Client: An arginine juts from a helix of my target, an Rrf2 family protein from Lactobacillales, and my two-helix minibinder is drawn up against it.

The target sequence is: MGNDFIVIIHCLTYLSVHHDRRFSSQQLAHNACSNPVIVRKVMSLASSKGYVDVVNGVNGGYKIQVDPKDISLGDLFILVGEDKRLKKQYQSSLDEVCLVANNICSVFSDLQEEQIQNQVKFYQKQSILDIVKRLQKKSEK

The starting binder is: HHPGGGEMSELNQEIIDEIDELRIAAAKIFREEFKKASPEEDKIVTRAASAVFDLLEEMEESL

Folding the sequences together gives this model.
């Protein structure tokens, strides 16, 4: 899992658990073990999808504004470009093969794309609410 | 020691504040585009939004 994908899931989960509160980019970054610049990027993406409300200023920050069951992890996977990150990573591992063996490189490239689409399908079955529920089960032991 | 250091920090903070205003404005624009996008158009809007917010991140990180 890429960093942006982890951070957006973490921040949206935290905001969903504390659904009546507003948190700054610094507060979210501290909780997500990240930095405020990355949080501002992924929360701006979340805001563009309507998942969070944003207020500027001293008492500003981010607040959840949708039911966490309506936030698909598959949609977040695409929103933060996790699919593009994986394509880049996989193509890097194929660079030498593609220089010397074009046909088998094409086969491997096709298999890698299929694996990415399977990850999209897997995450499309998951919501932020499912992450909240998993966290609740682990803390009940 | 560098007397211009405090002045550069104030300028950098002003630029960061402008970048945050741009983030909010861009998010509102993309929110409207996502509302009217078909499933196929959603992918195009997502790529555009990702490019804009990546650029704004890079601008802030360059400070």
């Amino acid at each position: 899992m890429g960093n942006d994908f982890i951070v957006i899931i973490h921040c949206l989960t935290y905001l969903s658990v504390h659904h009546d509160r507003r948190f700054s980019s610094q507060q979210l970054a501290h909780n997500a073990c990240s930095n405020p610049v990355i949080v501002r990027k992924v929360m701006s993406l979340a805001s563009s999808k309507g998942y969070v409300d944003v207020v500027n200023g001293v008492n500003g920050g981010y607040k959840i504004q949708v039911d966490p069951k309506d936030i698909s992890l598959g949609d977040l996977f695409i929103l933060v470009g996790e699919d593009k990150r994986l394509k880049k990573q996989y193509q890097s591992s194929l660079d030498e093969v593609c220089l010397v063996a074009n046909n088998i490189c094409s086969v491997f490239s096709d298999l890698q794309e299929e694996q990415i689409q399977n990850q999209v399908k897997f995450y499309q079955k998951q919501s932020i609410l499912d992450i909240v529920k998993r966290l609740q089960k682990k803390s009940e032991k | 020691h560098h007397p211009g250091g405090g002045e550069m920090s104030e300028l950098n903070q002003e630029i960061i504040d402008e970048i945050d205003e741009l983030r909010i404005a861009a998010a509102k624009i993309f929110r409207e585009e996502f509302k009217k996008a078909s499933p196929e158009e959603d992918k195009i809007v997502t790529r555009a939004a990702s490019a804009v917010f990546d650029l704004l991140e890079e601008m802030e990180e360059s400070l």

Consultant: Every structure and binding effect here is a computed estimate, untested by experiment.

Client: Does the binder substitution A27Y favour binding or disfavour it?

Consultant: It is predicted to disfavour it. A27, in the first helix, rests against target S47 and S48, and the mutant has no reliable placement. Tyrosine is probably too bulky for so close an approach.

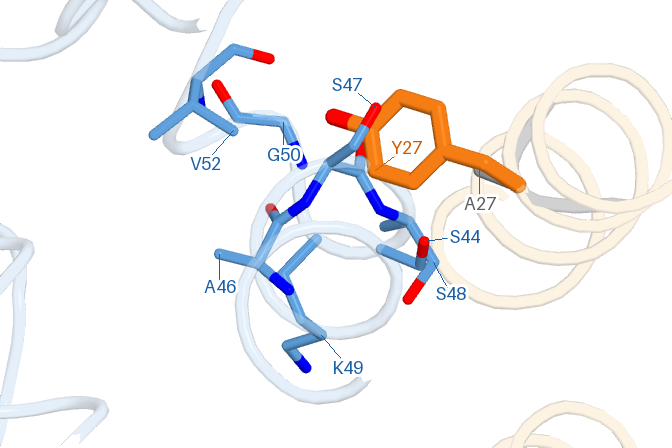
A27Y overlaid on the earlier pose near target S47 and S48, with the old side chain gray, the new orange and target residues blue. The close-ups each come from a single predicted structure, whose polar contacts are dashed; the description keeps to bonds found in a majority of the models.

Client: Tighter or looser binding after F34E?

Consultant: Looser, by prediction. This first-helix ring lies against target S48 and K49, and with glutamate the binding geometry becomes uncertain. A possible attraction to lysine apparently cannot replace the ring's packing.

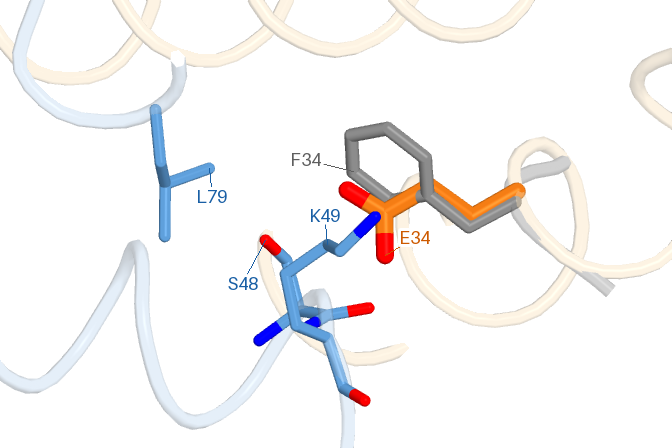
F34E overlaid on the earlier pose near target S48, K49 and L79.

Client: Would one anticipate R31E binding less well than the running best?

Consultant: Yes, weaker binding is predicted. R31 stretches from the first helix over target S48, K49 and G50, where a helix gives way to a loop. The mutant cannot be placed with confidence; glutamate may lack the reach to cover that turn.

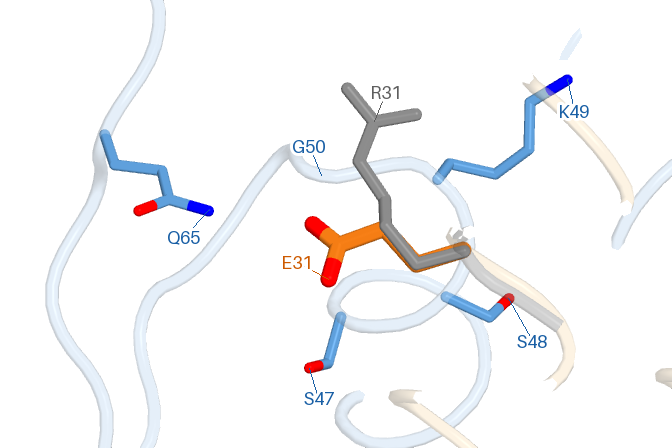
R31E overlaid on the earlier pose near target S48, K49 and G50.

Client: Would E60G be worth keeping?

Consultant: No, predicted binding declines sharply. E60, in the second helix, touches target V37 and forms a salt bridge with that arginine, R40. No dependable complex emerges with glycine, which removes the side chain and may also loosen the helix.

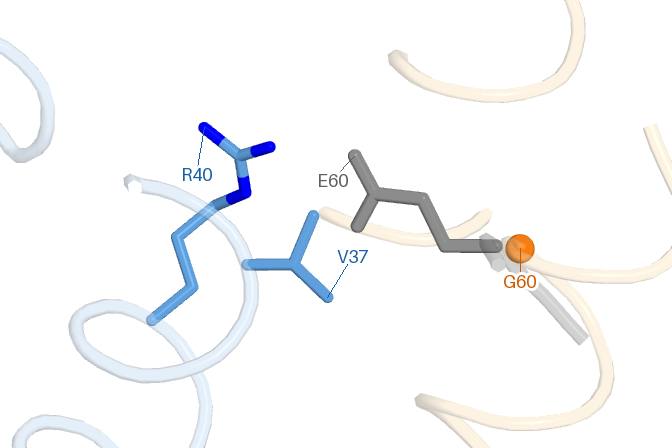
E60G overlaid on the earlier pose near target V37 and R40.

Client: Does D42V help binding or hinder it?

Consultant: It hinders modelled binding greatly. D42, in the second helix, pairs with target K49. Valine cannot form that salt bridge, which may explain why the mutant's position is unresolved.

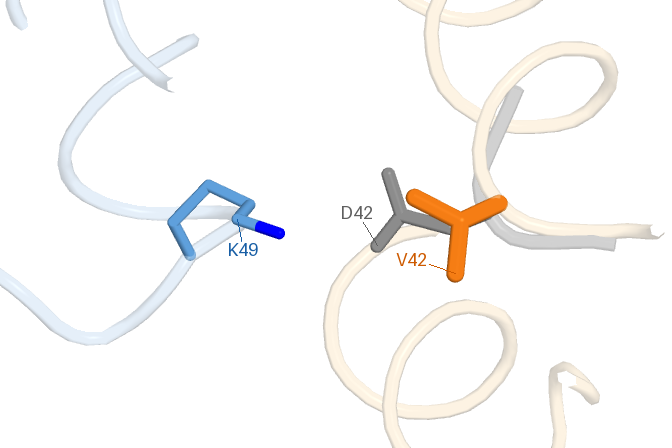
D42V beside target K49.

Client: Tighter or looser with T46L?

Consultant: Looser is the expectation. T46, in the second helix, meets target I78 and L79. Leucine sounds suited to those hydrophobic neighbours, yet gives no trustworthy arrangement, perhaps because its larger shape fits poorly.

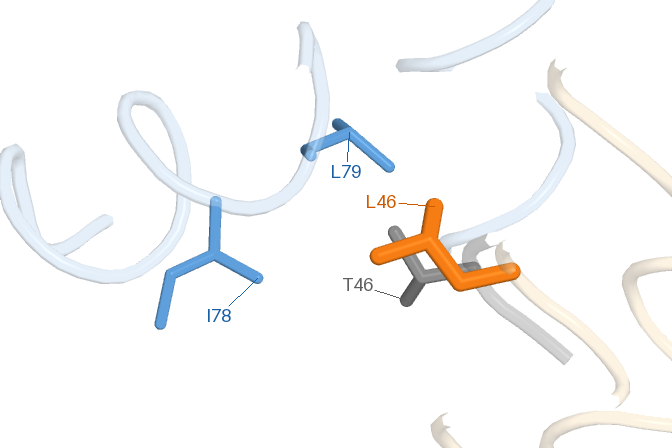
T46L beside target I78 and L79.

Client: Is weaker binding expected from F30E?

Consultant: Yes, much weaker binding is expected, with no clear docking. F30, in the first helix, only grazes target S48, so its contacts explain little. The ring may support the binder's own packing, where a charge would be costly.

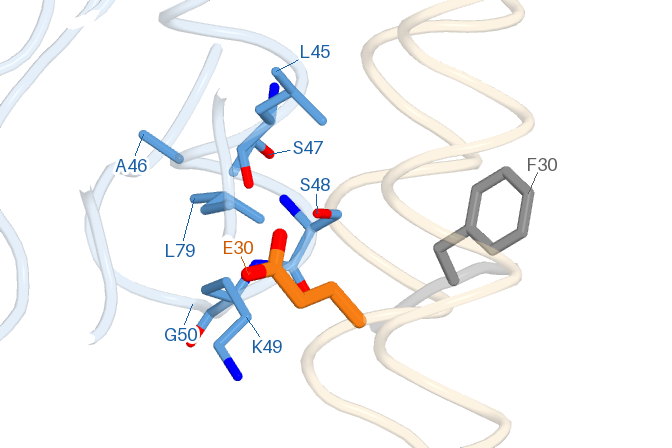
F30E overlaid on the earlier pose near target L45, S48 and L79.

Client: Is R31K worth adopting?

Consultant: No, computed binding falls steeply. Lysine keeps the charge, but the fit over target S48, K49 and G50 is no longer assured. Since glutamate also loses, I infer that arginine's length and flat guanidinium group matter more than charge alone.

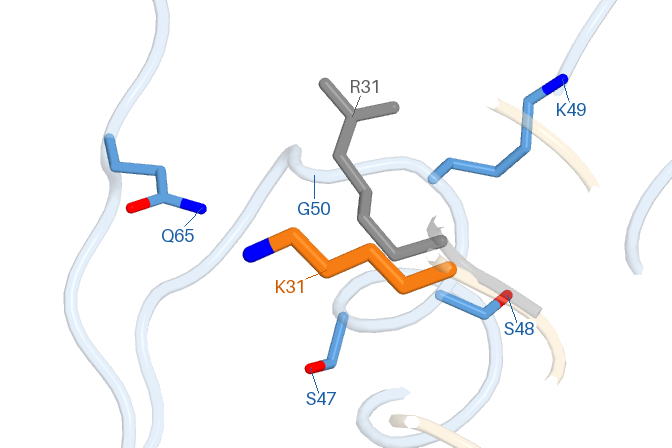
R31K beside target S48, K49 and G50.

Client: Does E14A favour binding or disfavour it?

Consultant: It favours predicted binding, and this mutant becomes the running best. Neither residue at this first-helix position makes a consistent target contact, so the interface offers no explanation. Alanine may stabilise the helix.

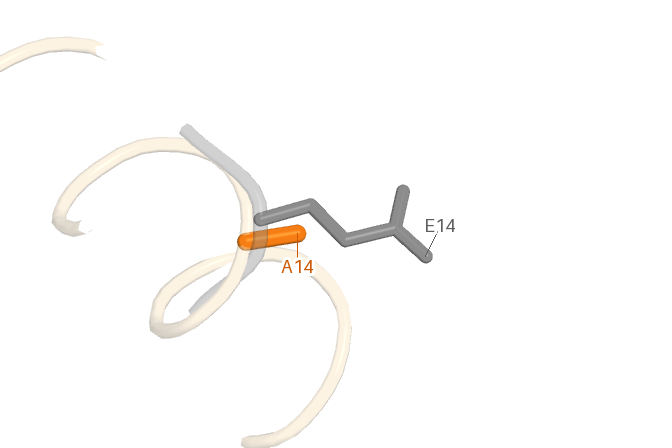
E14A, with no target residue close enough to draw.

Client: With E14A in place, is binding tighter or looser after R23F?

Consultant: Tighter in the model, so R23F is carried forward too. R23, in the first helix, presses a positive charge against target R40. Phenylalanine lies along both R40 and K41, plausibly removing repulsion while covering their hydrocarbon stems. Binder D20 also gains packing against R40, and binder A27 gains target S44 while losing S48.

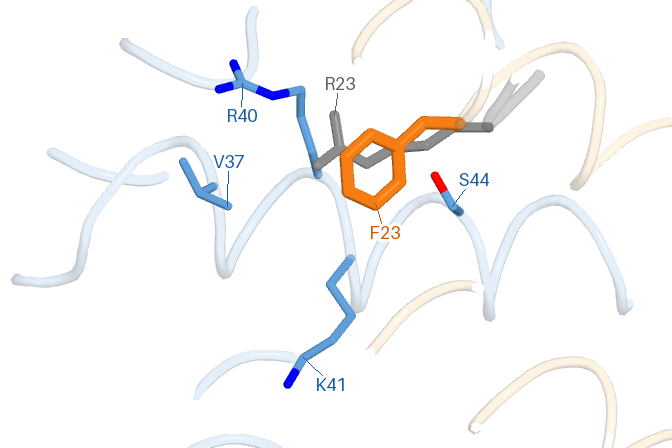
R23F beside target V37, R40, K41 and S44.

Client: Would one anticipate E60D binding less well than this running best?

Consultant: Yes, far weaker binding is predicted, although aspartate retains the contacts with target V37 and R40. Binder D20 loses its packing against R40, and binder E57 comes near the like-charged target D4. The shorter side chain may pull the interface out of alignment.

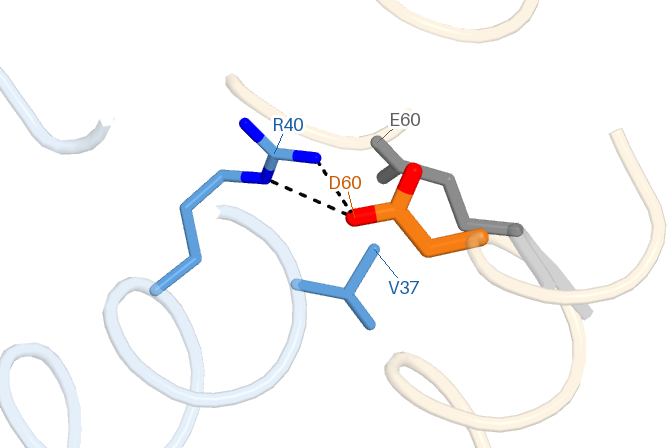
E60D beside target V37 and R40.

Client: Would I24V be worth keeping?

Consultant: Not especially; predicted binding barely changes, so I24 stays. From the first helix, isoleucine touches target V54 and N56, whereas valine reaches only N56. The V54 contact seems to contribute little.

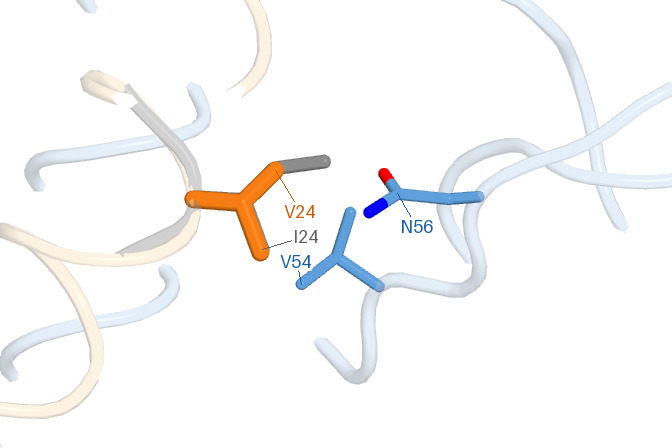
I24V beside target V54 and N56.

Client: Does D20F help or hinder?

Consultant: It severely hinders predicted binding. D20, in the first helix, both leans on target R40 and pairs with its charge, while the mutant has no convincing placement. A ring suits binder position 23, but here the negative charge appears important.

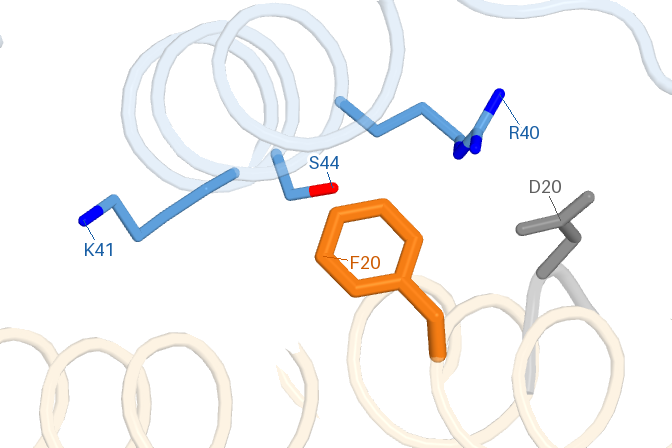
D20F overlaid on the earlier pose near target R40, K41 and S44.

Client: Tighter or looser after S50Q?

Consultant: Tighter, as computed, and it joins E14A and R23F in the running best. S50, in the second helix, scarcely reaches target L45 and L79. The longer glutamine hydrogen-bonds to the backbone of target I78 and L79, probably using carbonyls exposed near that helix's end. This seems to outweigh binder T46 losing contact with L79.

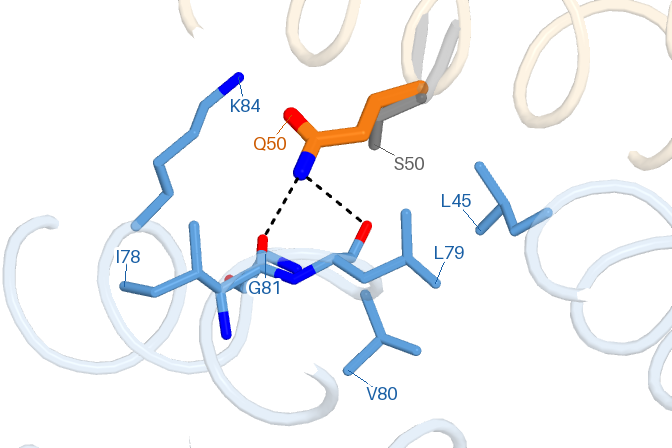
S50Q beside target L45, I78 and L79.

Client: Is weaker binding predicted for D42E?

Consultant: No, comparable binding is expected, and D42 stays. Either acid forms the salt bridge with target K49. Taken with the valine result, this suggests that charge matters here more than length.

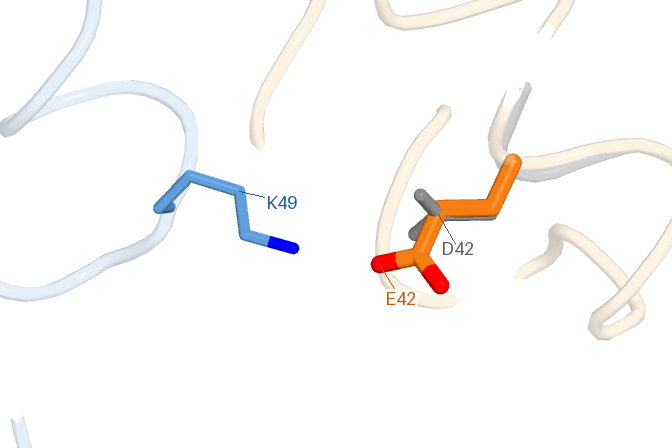
D42E beside target K49.

Client: Is F53E a substitution to keep?

Consultant: No, modelled binding drops heavily. F53, in the second helix, covers target S44 and L45, and the mutant's docking is uncertain. Glutamate would replace a broad nonpolar surface with a charge beside leucine, probably a costly exchange.

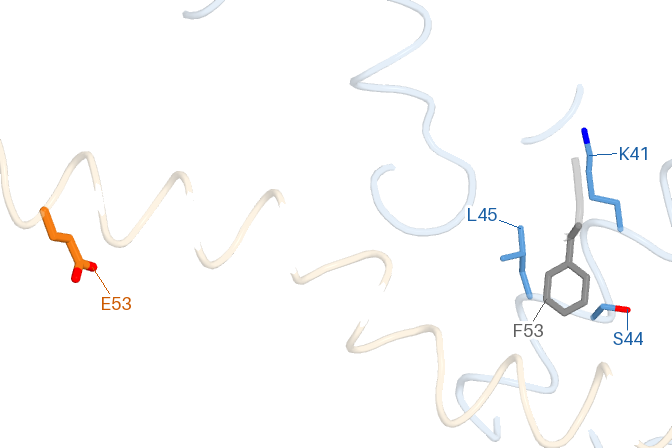
F53E overlaid on the earlier pose near target K41, S44 and L45.

Client: Does R47G favour binding or disfavour it?

Consultant: Neither, the prediction suggests, so R47 stays. This second-helix arginine rests against target K84 despite their like charges. Glycine hardly meets K84, and a hydrogen bond from binder E21 to target N56 disappears. Reduced repulsion may offset the lost contacts.

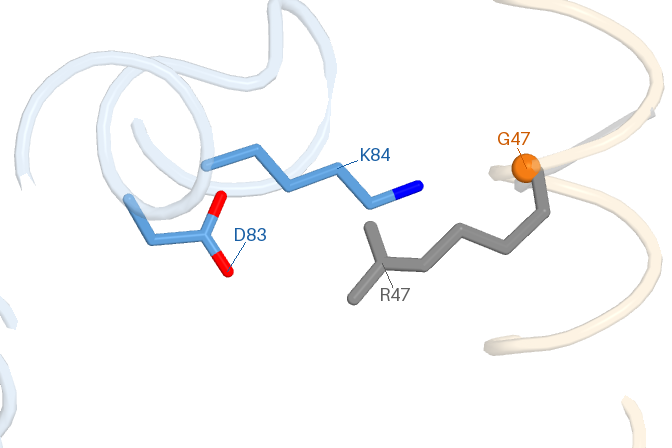
R47G beside target D83 and K84.

Client: Tighter or looser with E60D, now that the binder carries Q50?

Consultant: Again far looser, by prediction. Aspartate still contacts target V37 and R40, and this time nothing changes elsewhere, so the contacts do not explain the loss. The shifts seen earlier may be incidental; glutamate's extra reach could simply allow better geometry.

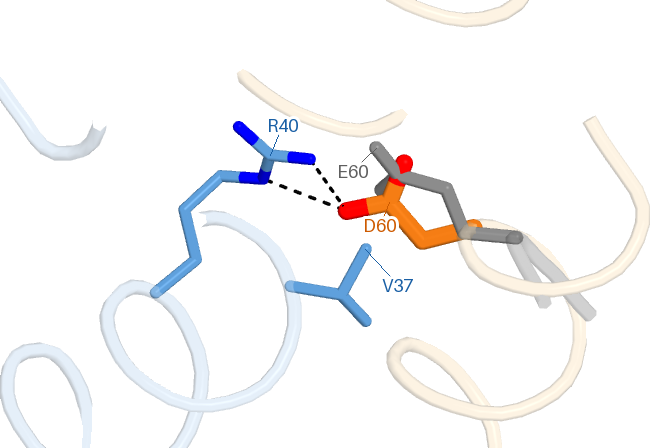
E60D beside target V37 and R40.

Client: Would one expect R47W to bind less well than the running best?

Consultant: No, similar binding is expected, and it is not adopted. Tryptophan only brushes target K84, where arginine lies against it, and binder I24 loses contact with target N56. With glycine also tolerated, this position seems undemanding.

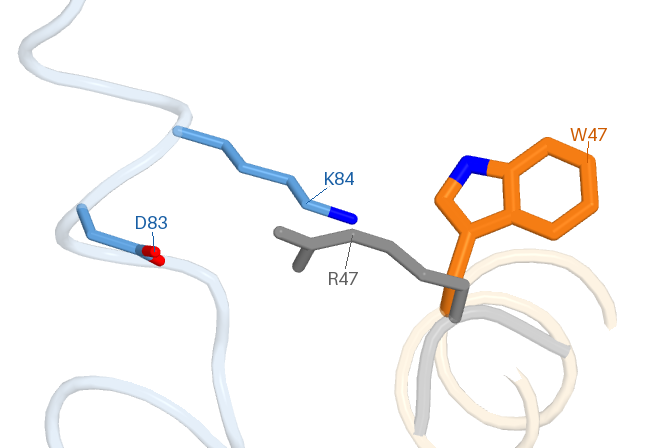
R47W beside target D83 and K84.

Client: Which design comes out best overall?

Consultant: The one combining E14A, R23F and S50Q. It is predicted to bind far better than the start, with a confidently modelled interface.

Its sequence is: HHPGGGEMSELNQAIIDEIDELFIAAAKIFREEFKKASPEEDKIVTRAAQAVFDLLEEMEESL

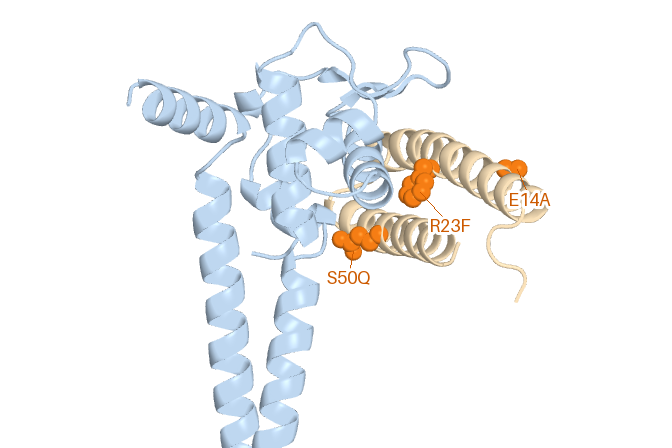
The whole final complex, with the target pale blue, the binder pale orange and the E14A, R23F and S50Q side chains as orange spheres.

Client: What does this target want from a binder?

Consultant: The predictions favour acidic side chains facing its positive charges: binder D20 and E60 at target R40, and either acid at binder position 42 for target K49. Position 60 specifically prefers glutamate over aspartate. Binder D54 and E57 also pair with target K41, though no mutant probes them.

Between those charges, they favour close packing: phenylalanines at binder positions 23, 34 and 53, a small alanine at 27, and arginine at 31 across the target's turn. Glutamine at binder position 50 adds hydrogen bonds to the target backbone. Binder F30 and A14 are favoured too, perhaps through the fold, while positions 24 and 47 tolerate the substitutions tried.

They disfavour swapping the binder's rings for glutamate, removing the acids at 20, 42 or 60, adding bulk at 27 or 46, and placing arginine at 23 against target R40. Even conservative substitutions deserve caution, since R31K and E60D preserve charge yet sharply weaken predicted binding.